Shaping a minibinder against a Bacillus DUF6998 domain-containing protein

The target sequence, possibly one domain of the protein: MLRFEMNVLGCKATELRHLIGRLGEFFCVLYMNGELSKVTNQHGYDVIKEGRRISVKTTAQEKGFITINQNTFDQFDDFFVVQYKDDDLKLLFYGPKEEIPSLRPYGNTYEVDINSLKRVEKTLL

The starting binder, 91 residues long: QKSKKKKVMQFMFESLMEFMKKYEKEASEGDVEKLLEFEYKLLRILFRLIGPLPDDEKGKKFEEEFEKAEKNKKDPKAFKDFLEYFQAIFQ

The predicted pose of the binder on its target:
């Protein structure tokens, strides 16, 4: 999630986050040689590769957490995390959702610690 | 692979154009410059993802036009004209 300072510009911050999220999905498509979902409101995943449903999350944060909707957790297979930093995109994590470290339930979400993802990022390639 | 990169470029350019058109009307002049700086950053990221353009006249002309547009980073028309030019070239 982009910093709240962009929220001072009103709805522009939301649209900026959507653009960065789309870039992360494109990164996944090109990196994995996958396919984008054609449904604009597809719940739970963004990319398909060889029958596996990949949920893509893009964050501009160095620390903190990424959220996963509990209601759609069973609708994806793999988790792909991209960091927007220094005007570039960096892969933080790719792997089966069962290998996501420390899923912390909170309300209707799971919280995933960003630093925990960095410590595990190399395990599946 | 060429087809997948072309689709990604088209989707991104459409999103950038729609975003610029939407907020150009609502933004102050200073805010427009910040939005353009951000949009050019996203374009540079996109180009790094898709890889180098062909070493032909189209690729060289594209790079020249991109640099011209980016040097006019306060002018939303220059940005929109560049996106339209690029879409026409890479259909």
């Amino acid at each position: 999630m982009l910093r709240f300072e962009m929220n001072v510009l009103g709805c522009k911050a939301t649209e900026l986050r959507h653009l960065i999220g789309r870039l992360g999905e494109f990164f996944c498509v090109l990196y994995m040689n996958g396919e984008l979902s054609k449904v604009t409101n597809q719940h739970g995943y963004d990319v398909i590769k060889e029958g596996r449903r990949i949920s893509v999350k893009t964050t501009a944060q160095e620390k903190g957490f990424i959220t996963i909707n509990q209601n759609t957790f069973d609708q994806f297979d793999d988790f792909f995390v991209v960091q927007y930093k220094d005007d570039d995109l960096k892969l933080l994590f790719y792997g089966p959702k069962e290998e996501i470290p420390s899923l912390r339930p909170y309300g209707n979400t799971y919280e995933v610690d960003i630093n925990s993802l960095k410590r595990v990022e190399k395990t599946l390639l | 692979q060429k087809s997948k990169k072309k689709k990604v470029m088209q989707f991104m350019f459409e999103s950038l154009m729609e975003f610029m058109k939407k907020y150009e009307k609502e933004a102050s002049e200073g805010d427009v410059e910040k939005l353009l700086e951000f949009e050019y950053k996203l374009l540079r990221i996109l180009f790094r993802l898709i890889g180098p353009l062909p070493d032909d006249e189209k690729g060289k002309k594209f790079e020249e036009e991109f640099e011209k547009a980016e040097k006019n980073k306060k002018d939303p028309k220059a940005f929109k004209d560049f996106l339209e030019y690029f879409q026409a070239i890479f259909q």

The site is largely helical. On the target, Leu16, Leu19, Ile20, Leu23, Phe26, Phe27 and Leu30 form a hydrophobic stretch, with Lys12 and Glu15 toward one end and Glu35 and Leu36 beyond the other. Tyr84, Asp87, Asp88 and Leu89 lie alongside. The binder meets this surface with its first two helices.

Every structure and effect described here is computed, and none comes from a binding measurement. Each candidate carries substitutions in the template, meaning the best design so far, and is compared with it.

1. We begin in the binder's first helix, with methionine in place of Phe11 and phenylalanine in place of Met12. Predicted affinity rises. Position 11 still touches the target's Phe26 and Leu36, and position 12 its Leu23 and Phe26. The exchanged shapes may fit this nonpolar surface better, though we cannot credit either alone. This candidate becomes the template.

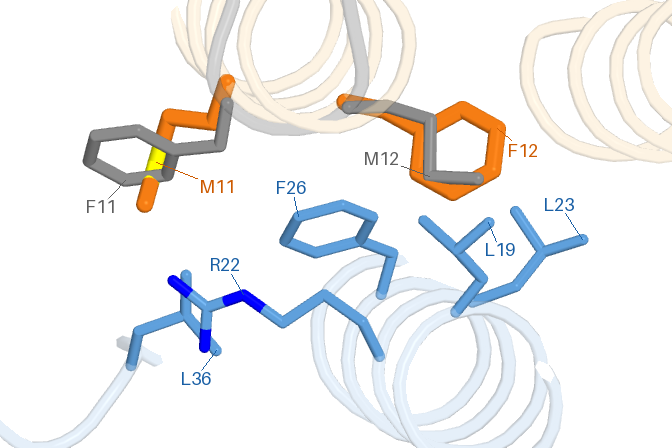
Met11 and Phe12 near the target's Leu23, Phe26 and Leu36, with old side chains gray, new ones orange and target residues blue. Dashes in these pictures mark polar contacts in a single prediction; the text follows the consensus of the predictions, so the two can differ.

2. Tryptophan in place of Leu46, in the second helix, is predicted to weaken binding. Leucine rests on the target's Leu23, while the larger ring also reaches Phe26 and Leu30. However, the binder's Leu42 loses its own contact with target Leu23, so the extra bulk may disturb neighbouring packing.

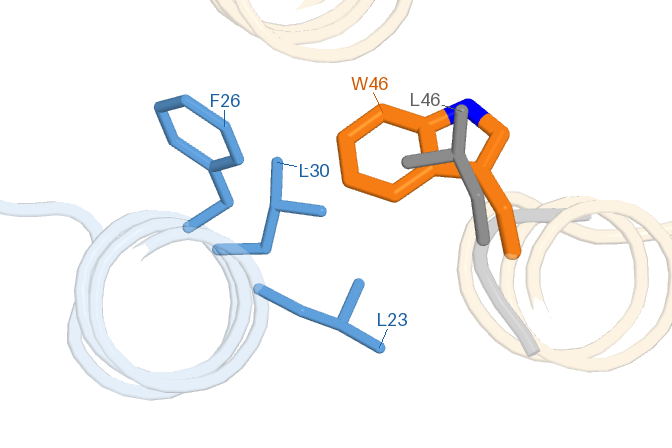
Tryptophan in place of Leu46, with the target's Leu23, Phe26 and Leu30.

3. With glutamine in place of Tyr23, in the first helix, predicted affinity holds about level. Tyrosine touches the target's Cys11 and hydrogen-bonds to its Leu9 backbone; glutamine bonds to target Glu15 instead. One polar interaction seems to compensate for another, and the template stays.

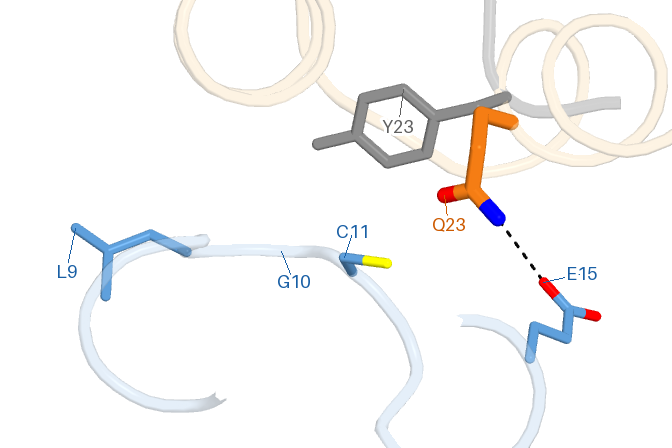
Glutamine in place of Tyr23, with the target's Leu9, Cys11 and Glu15.

4. Next come glycine in place of Gln1, at the binder's tip, and proline in place of Lys41, in its second helix. Predicted affinity falls. Glycine gives up a hydrogen bond to the target's Leu30 backbone. Proline still touches target Asp87 but loses the salt bridge, and may strain the helix. Either change could be responsible.

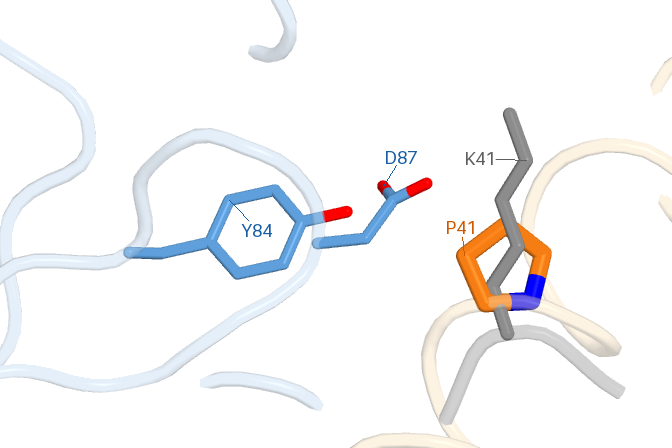
Proline in place of Lys41, with the target's Tyr84 and Asp87.

5. Glutamine in place of Ile45 and glutamate in place of Arg48, both in the second helix, are predicted to weaken binding greatly. Glutamine gains backbone hydrogen bonds but loses isoleucine's packing against the target's Leu23, Tyr84 and Leu89. Glutamate turns a salt bridge with target Asp88 into a meeting of like charges. Lost packing and repulsion may both contribute.

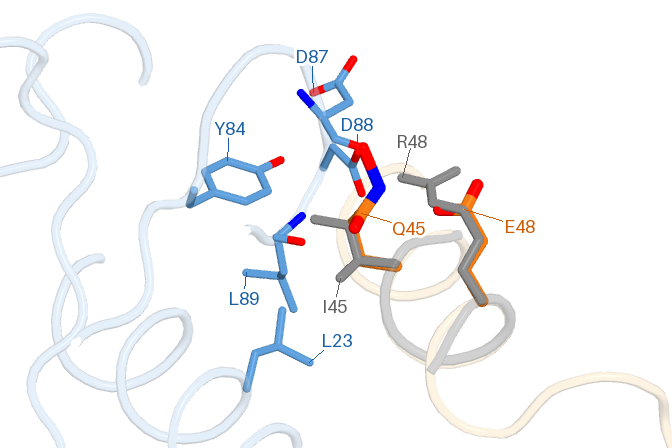
Gln45 and Glu48 with the target's Leu23, Tyr84, Asp87, Asp88 and Leu89.

6. Isoleucine in place of Leu49, further along that helix, leaves predicted affinity essentially unchanged. It keeps the contact with the target's Phe27 and adds its Leu30. This hydrophobic spot appears to accept either isomer, and we keep leucine.

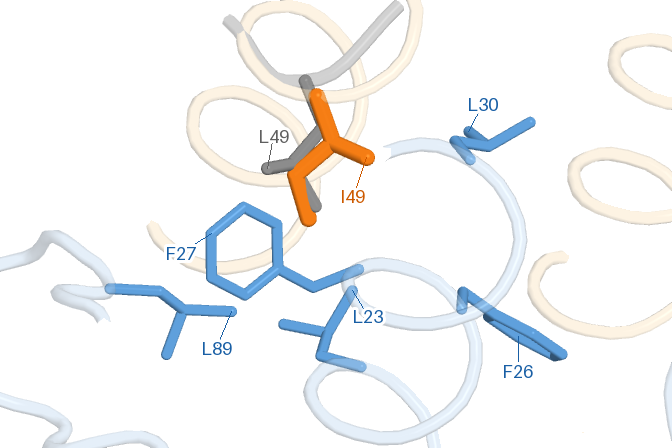
Isoleucine in place of Leu49, with the target's Phe27 and Leu30.

7. Back in the first helix, phenylalanine in place of Leu16 is predicted to weaken binding. Both side chains touch the target's Leu19, but the binder's Ile45 and Leu46 now lose contact with target Leu23. Perhaps the ring pushes the second helix out of its seat.

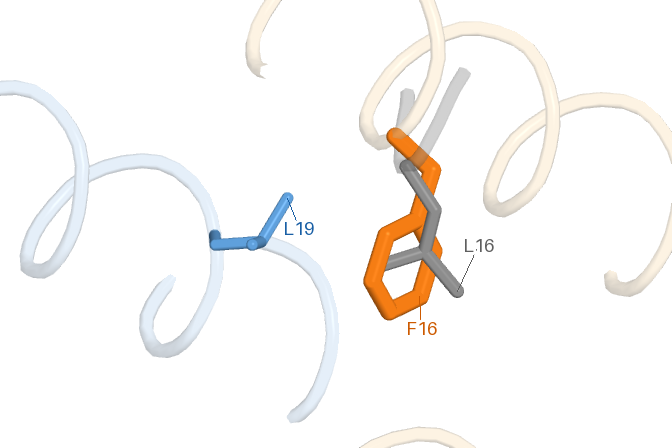
Phenylalanine in place of Leu16, with the target's Leu19.

8. Predicted affinity falls with histidine in place of Phe19, in the first helix, and glutamine in place of Leu46, in the second. Phenylalanine spans the target's Cys11, Glu15, Leu16 and Leu19, of which histidine retains only Leu19. Glutamine still meets target Leu23, now with a polar group. Both changes plausibly erode hydrophobic packing.

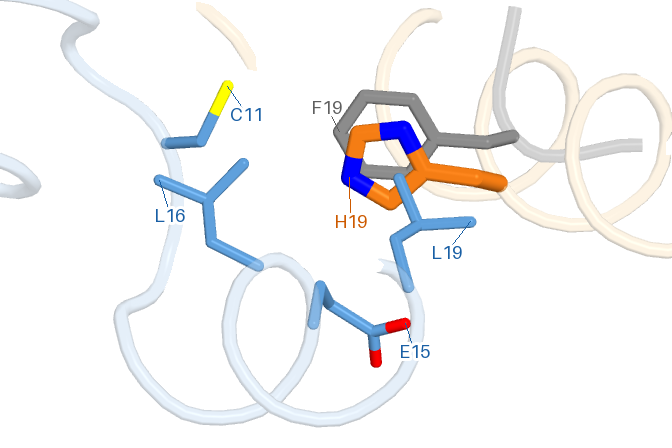
Histidine in place of Phe19, with the target's Cys11, Glu15, Leu16 and Leu19.

9. With aspartate in place of Phe12, predicted affinity falls sharply. The first helix loses a ring that lies against the target's Leu23 and Phe26, and the candidate has no reliably modelled binding position. A likely reason is the cost of burying a carboxylate against nonpolar side chains.

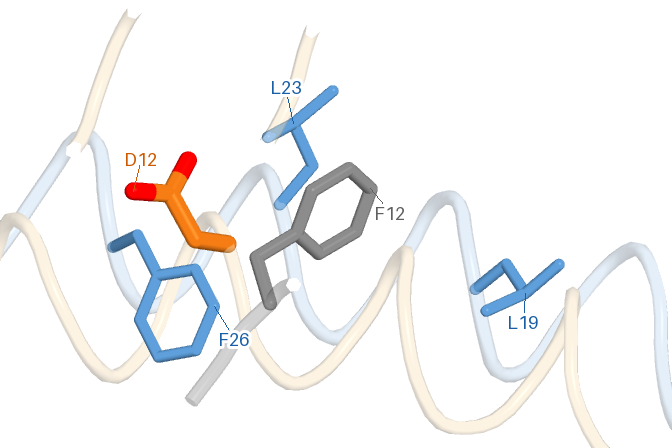
Aspartate in place of Phe12, laid onto the template's pose, with the target's Leu19, Leu23 and Phe26.

10. In the second helix, leucine in place of Phe38 and arginine in place of Leu46 are together predicted to weaken binding severely. In the template, Phe38 covers the target's Leu16 and Ile20, and Leu46 meets its Leu23. The candidate's placement is too uncertain to read new contacts. A smaller side chain and a charge facing hydrophobic surface are both suspects.

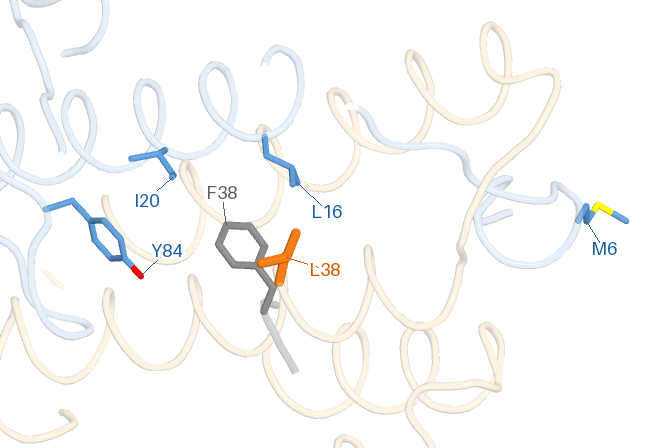
Leucine in place of Phe38, with the target's Leu16, Ile20 and Tyr84.

11. Proline in place of Leu46 makes predicted affinity fall steeply. The position no longer holds the target's Leu23, and the binder's Leu16 and Phe38 lose target Leu19 and Ile20, respectively. Proline lacks the backbone hydrogen that a helix needs, so distortion probably compounds the lost packing.

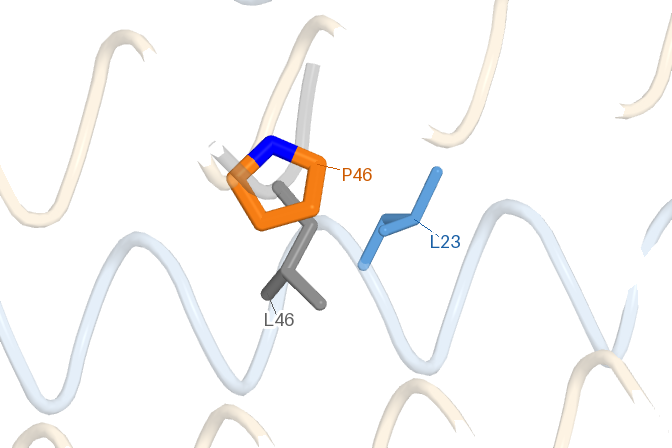
Proline in place of Leu46, with the target's Leu23.

12. Leucine in place of Val8, in the first helix, is predicted to strengthen binding. Valine touches the target's Phe26 and Leu30; leucine keeps these and reaches Val29 and Leu36, apparently filling spare hydrophobic space. The binder's Lys5 also comes against target Leu30. We carry this candidate forward as the template.

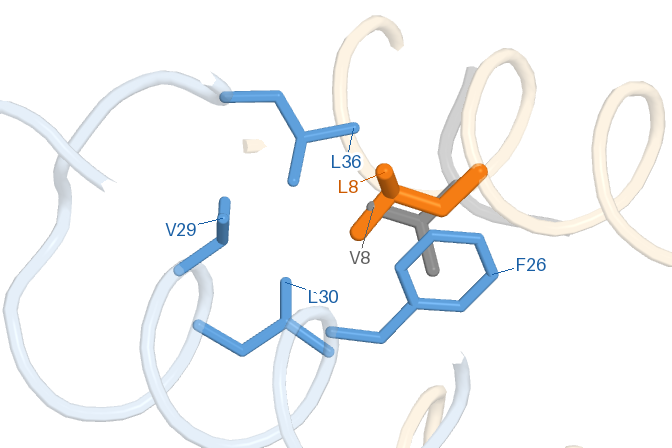
Leucine in place of Val8, with the target's Phe26, Val29, Leu30 and Leu36.

13. Now take phenylalanine in place of Met11 and aspartate in place of Leu46. Predicted affinity falls a long way. The restored ring keeps the target's Phe26 but trades Leu36 for Arg22, while aspartate sets a charge against target Leu23. That mismatch is a plausible cause, though the pair does not isolate it.

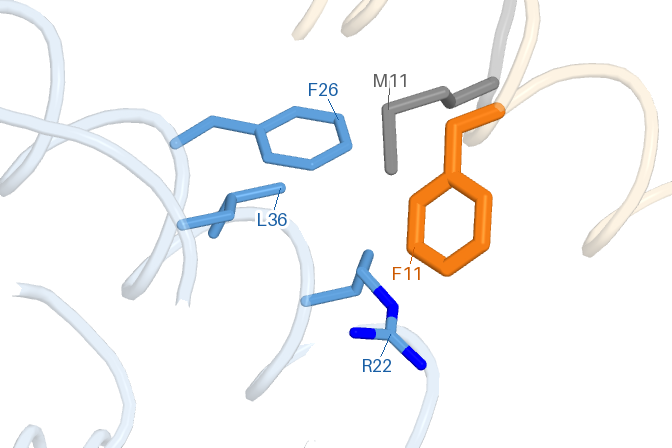
Phenylalanine in place of Met11, with the target's Arg22, Phe26 and Leu36.

14. Arginine in place of Lys41 makes little difference to predicted affinity. Both side chains lie against the target's Asp87 and form a salt bridge with it, suggesting that either positive group serves. The template keeps lysine.

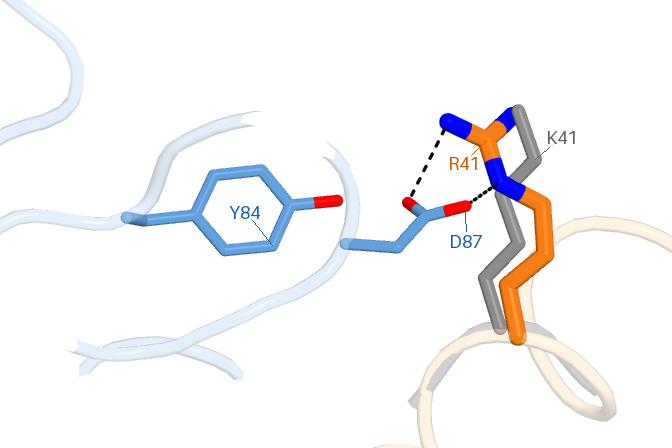
Arginine in place of Lys41, with the target's Tyr84 and Asp87.

15. For threonine in place of Ile45, predicted affinity is about the same. Branched like isoleucine, it preserves contact with the target's Leu23, Tyr84, Asp87, Asp88 and Leu89, and adds a hydrogen bond to the Asp87 backbone. The binder's Arg48 loses its salt bridge, so gains and losses may cancel. Isoleucine stays.

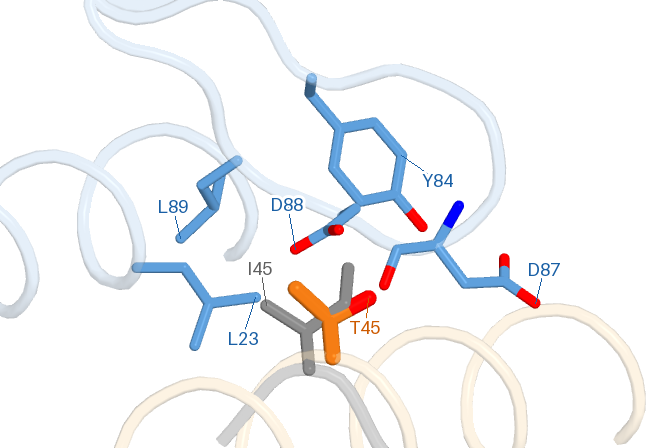
Threonine in place of Ile45, with the target's Leu23, Tyr84, Asp87, Asp88 and Leu89.

16. With leucine in place of Ala27, in the first helix, predicted affinity rises. Neither residue makes lasting contact with the target, and the small shifts elsewhere do not explain the gain. Better packing within the binder is only a guess. This candidate is the new template.

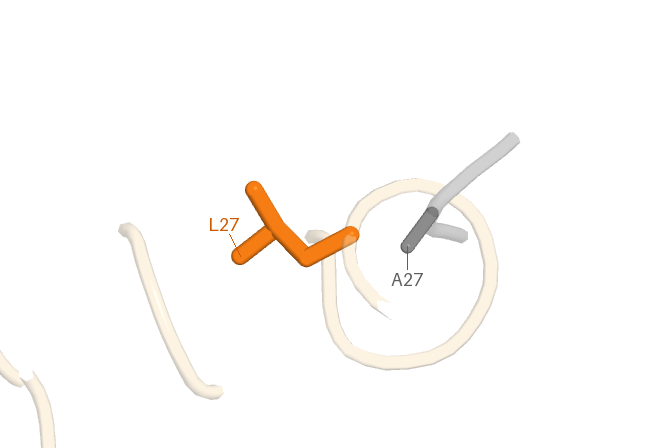
Leucine in place of Ala27, with no target residue near enough to draw.

17. Alanine in place of Lys5, in the first helix, with threonine in place of Ile45, is predicted to weaken binding. Alanine only grazes the target's Leu30, where lysine's long chain rests, and threonine again keeps isoleucine's partners and bonds to the target's Asp87 backbone. Threonine alone was neutral, which points toward the loss of lysine, although the template has since changed.

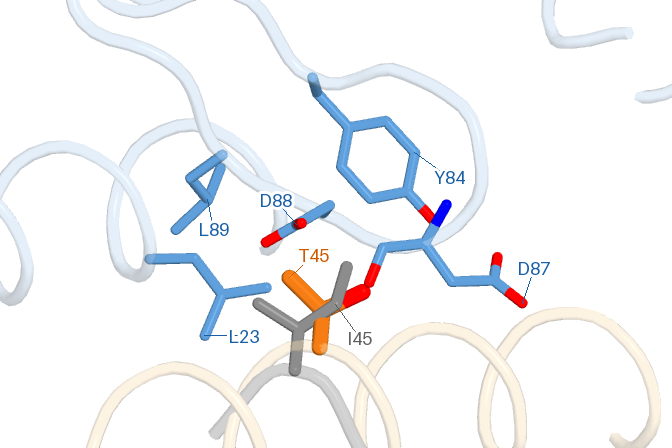
Threonine in place of Ile45, beside the target's Leu23, Tyr84, Asp87, Asp88 and Leu89.

The best design overall is candidate 16, carrying Leu8, Met11, Phe12 and Leu27. It has a confidently modelled interface and is predicted to bind far more strongly than the starting binder.

Its sequence: QKSKKKKLMQMFFESLMEFMKKYEKELSEGDVEKLLEFEYKLLRILFRLIGPLPDDEKGKKFEEEFEKAEKNKKDPKAFKDFLEYFQAIFQ

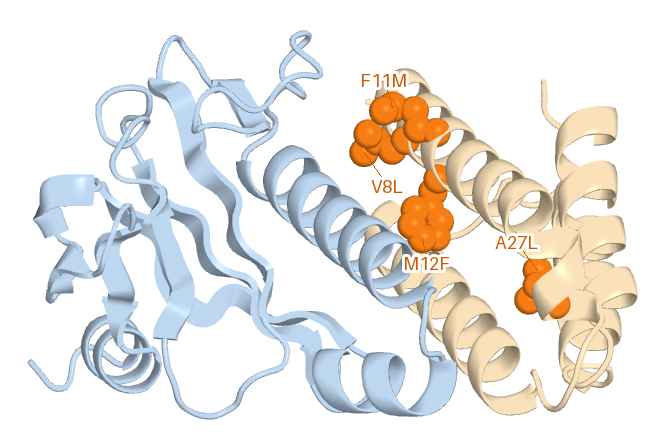
The final complex, with the target pale blue, the binder pale orange and side chains that differ from the start as orange spheres.

So what does this target want? The predictions favor well-fitted hydrophobic side chains along its central stretch. On the binder, that means leucine at 8 and phenylalanine at 12 around target Phe26, leucine at 16 against target Leu19, leucines at 42 and 46 against target Leu23, and leucine or isoleucine at 49. Met11, Phe19 and Phe38 extend this surface, though none is tested alone. Position 45 accepts isoleucine or threonine, and leucine is favored at 27, away from the interface.

At the rim, the favored design pairs the binder's Lys4, Lys22, Lys41 and Arg48 with the target's Glu35, Glu15, Asp87 and Asp88, respectively, and retains Lys5; arginine also serves at 41. The predictions argue against charges facing the hydrophobic centre, acidic groups beside the target's aspartates, proline in the second helix, and bulky rings at binder positions 16 and 46.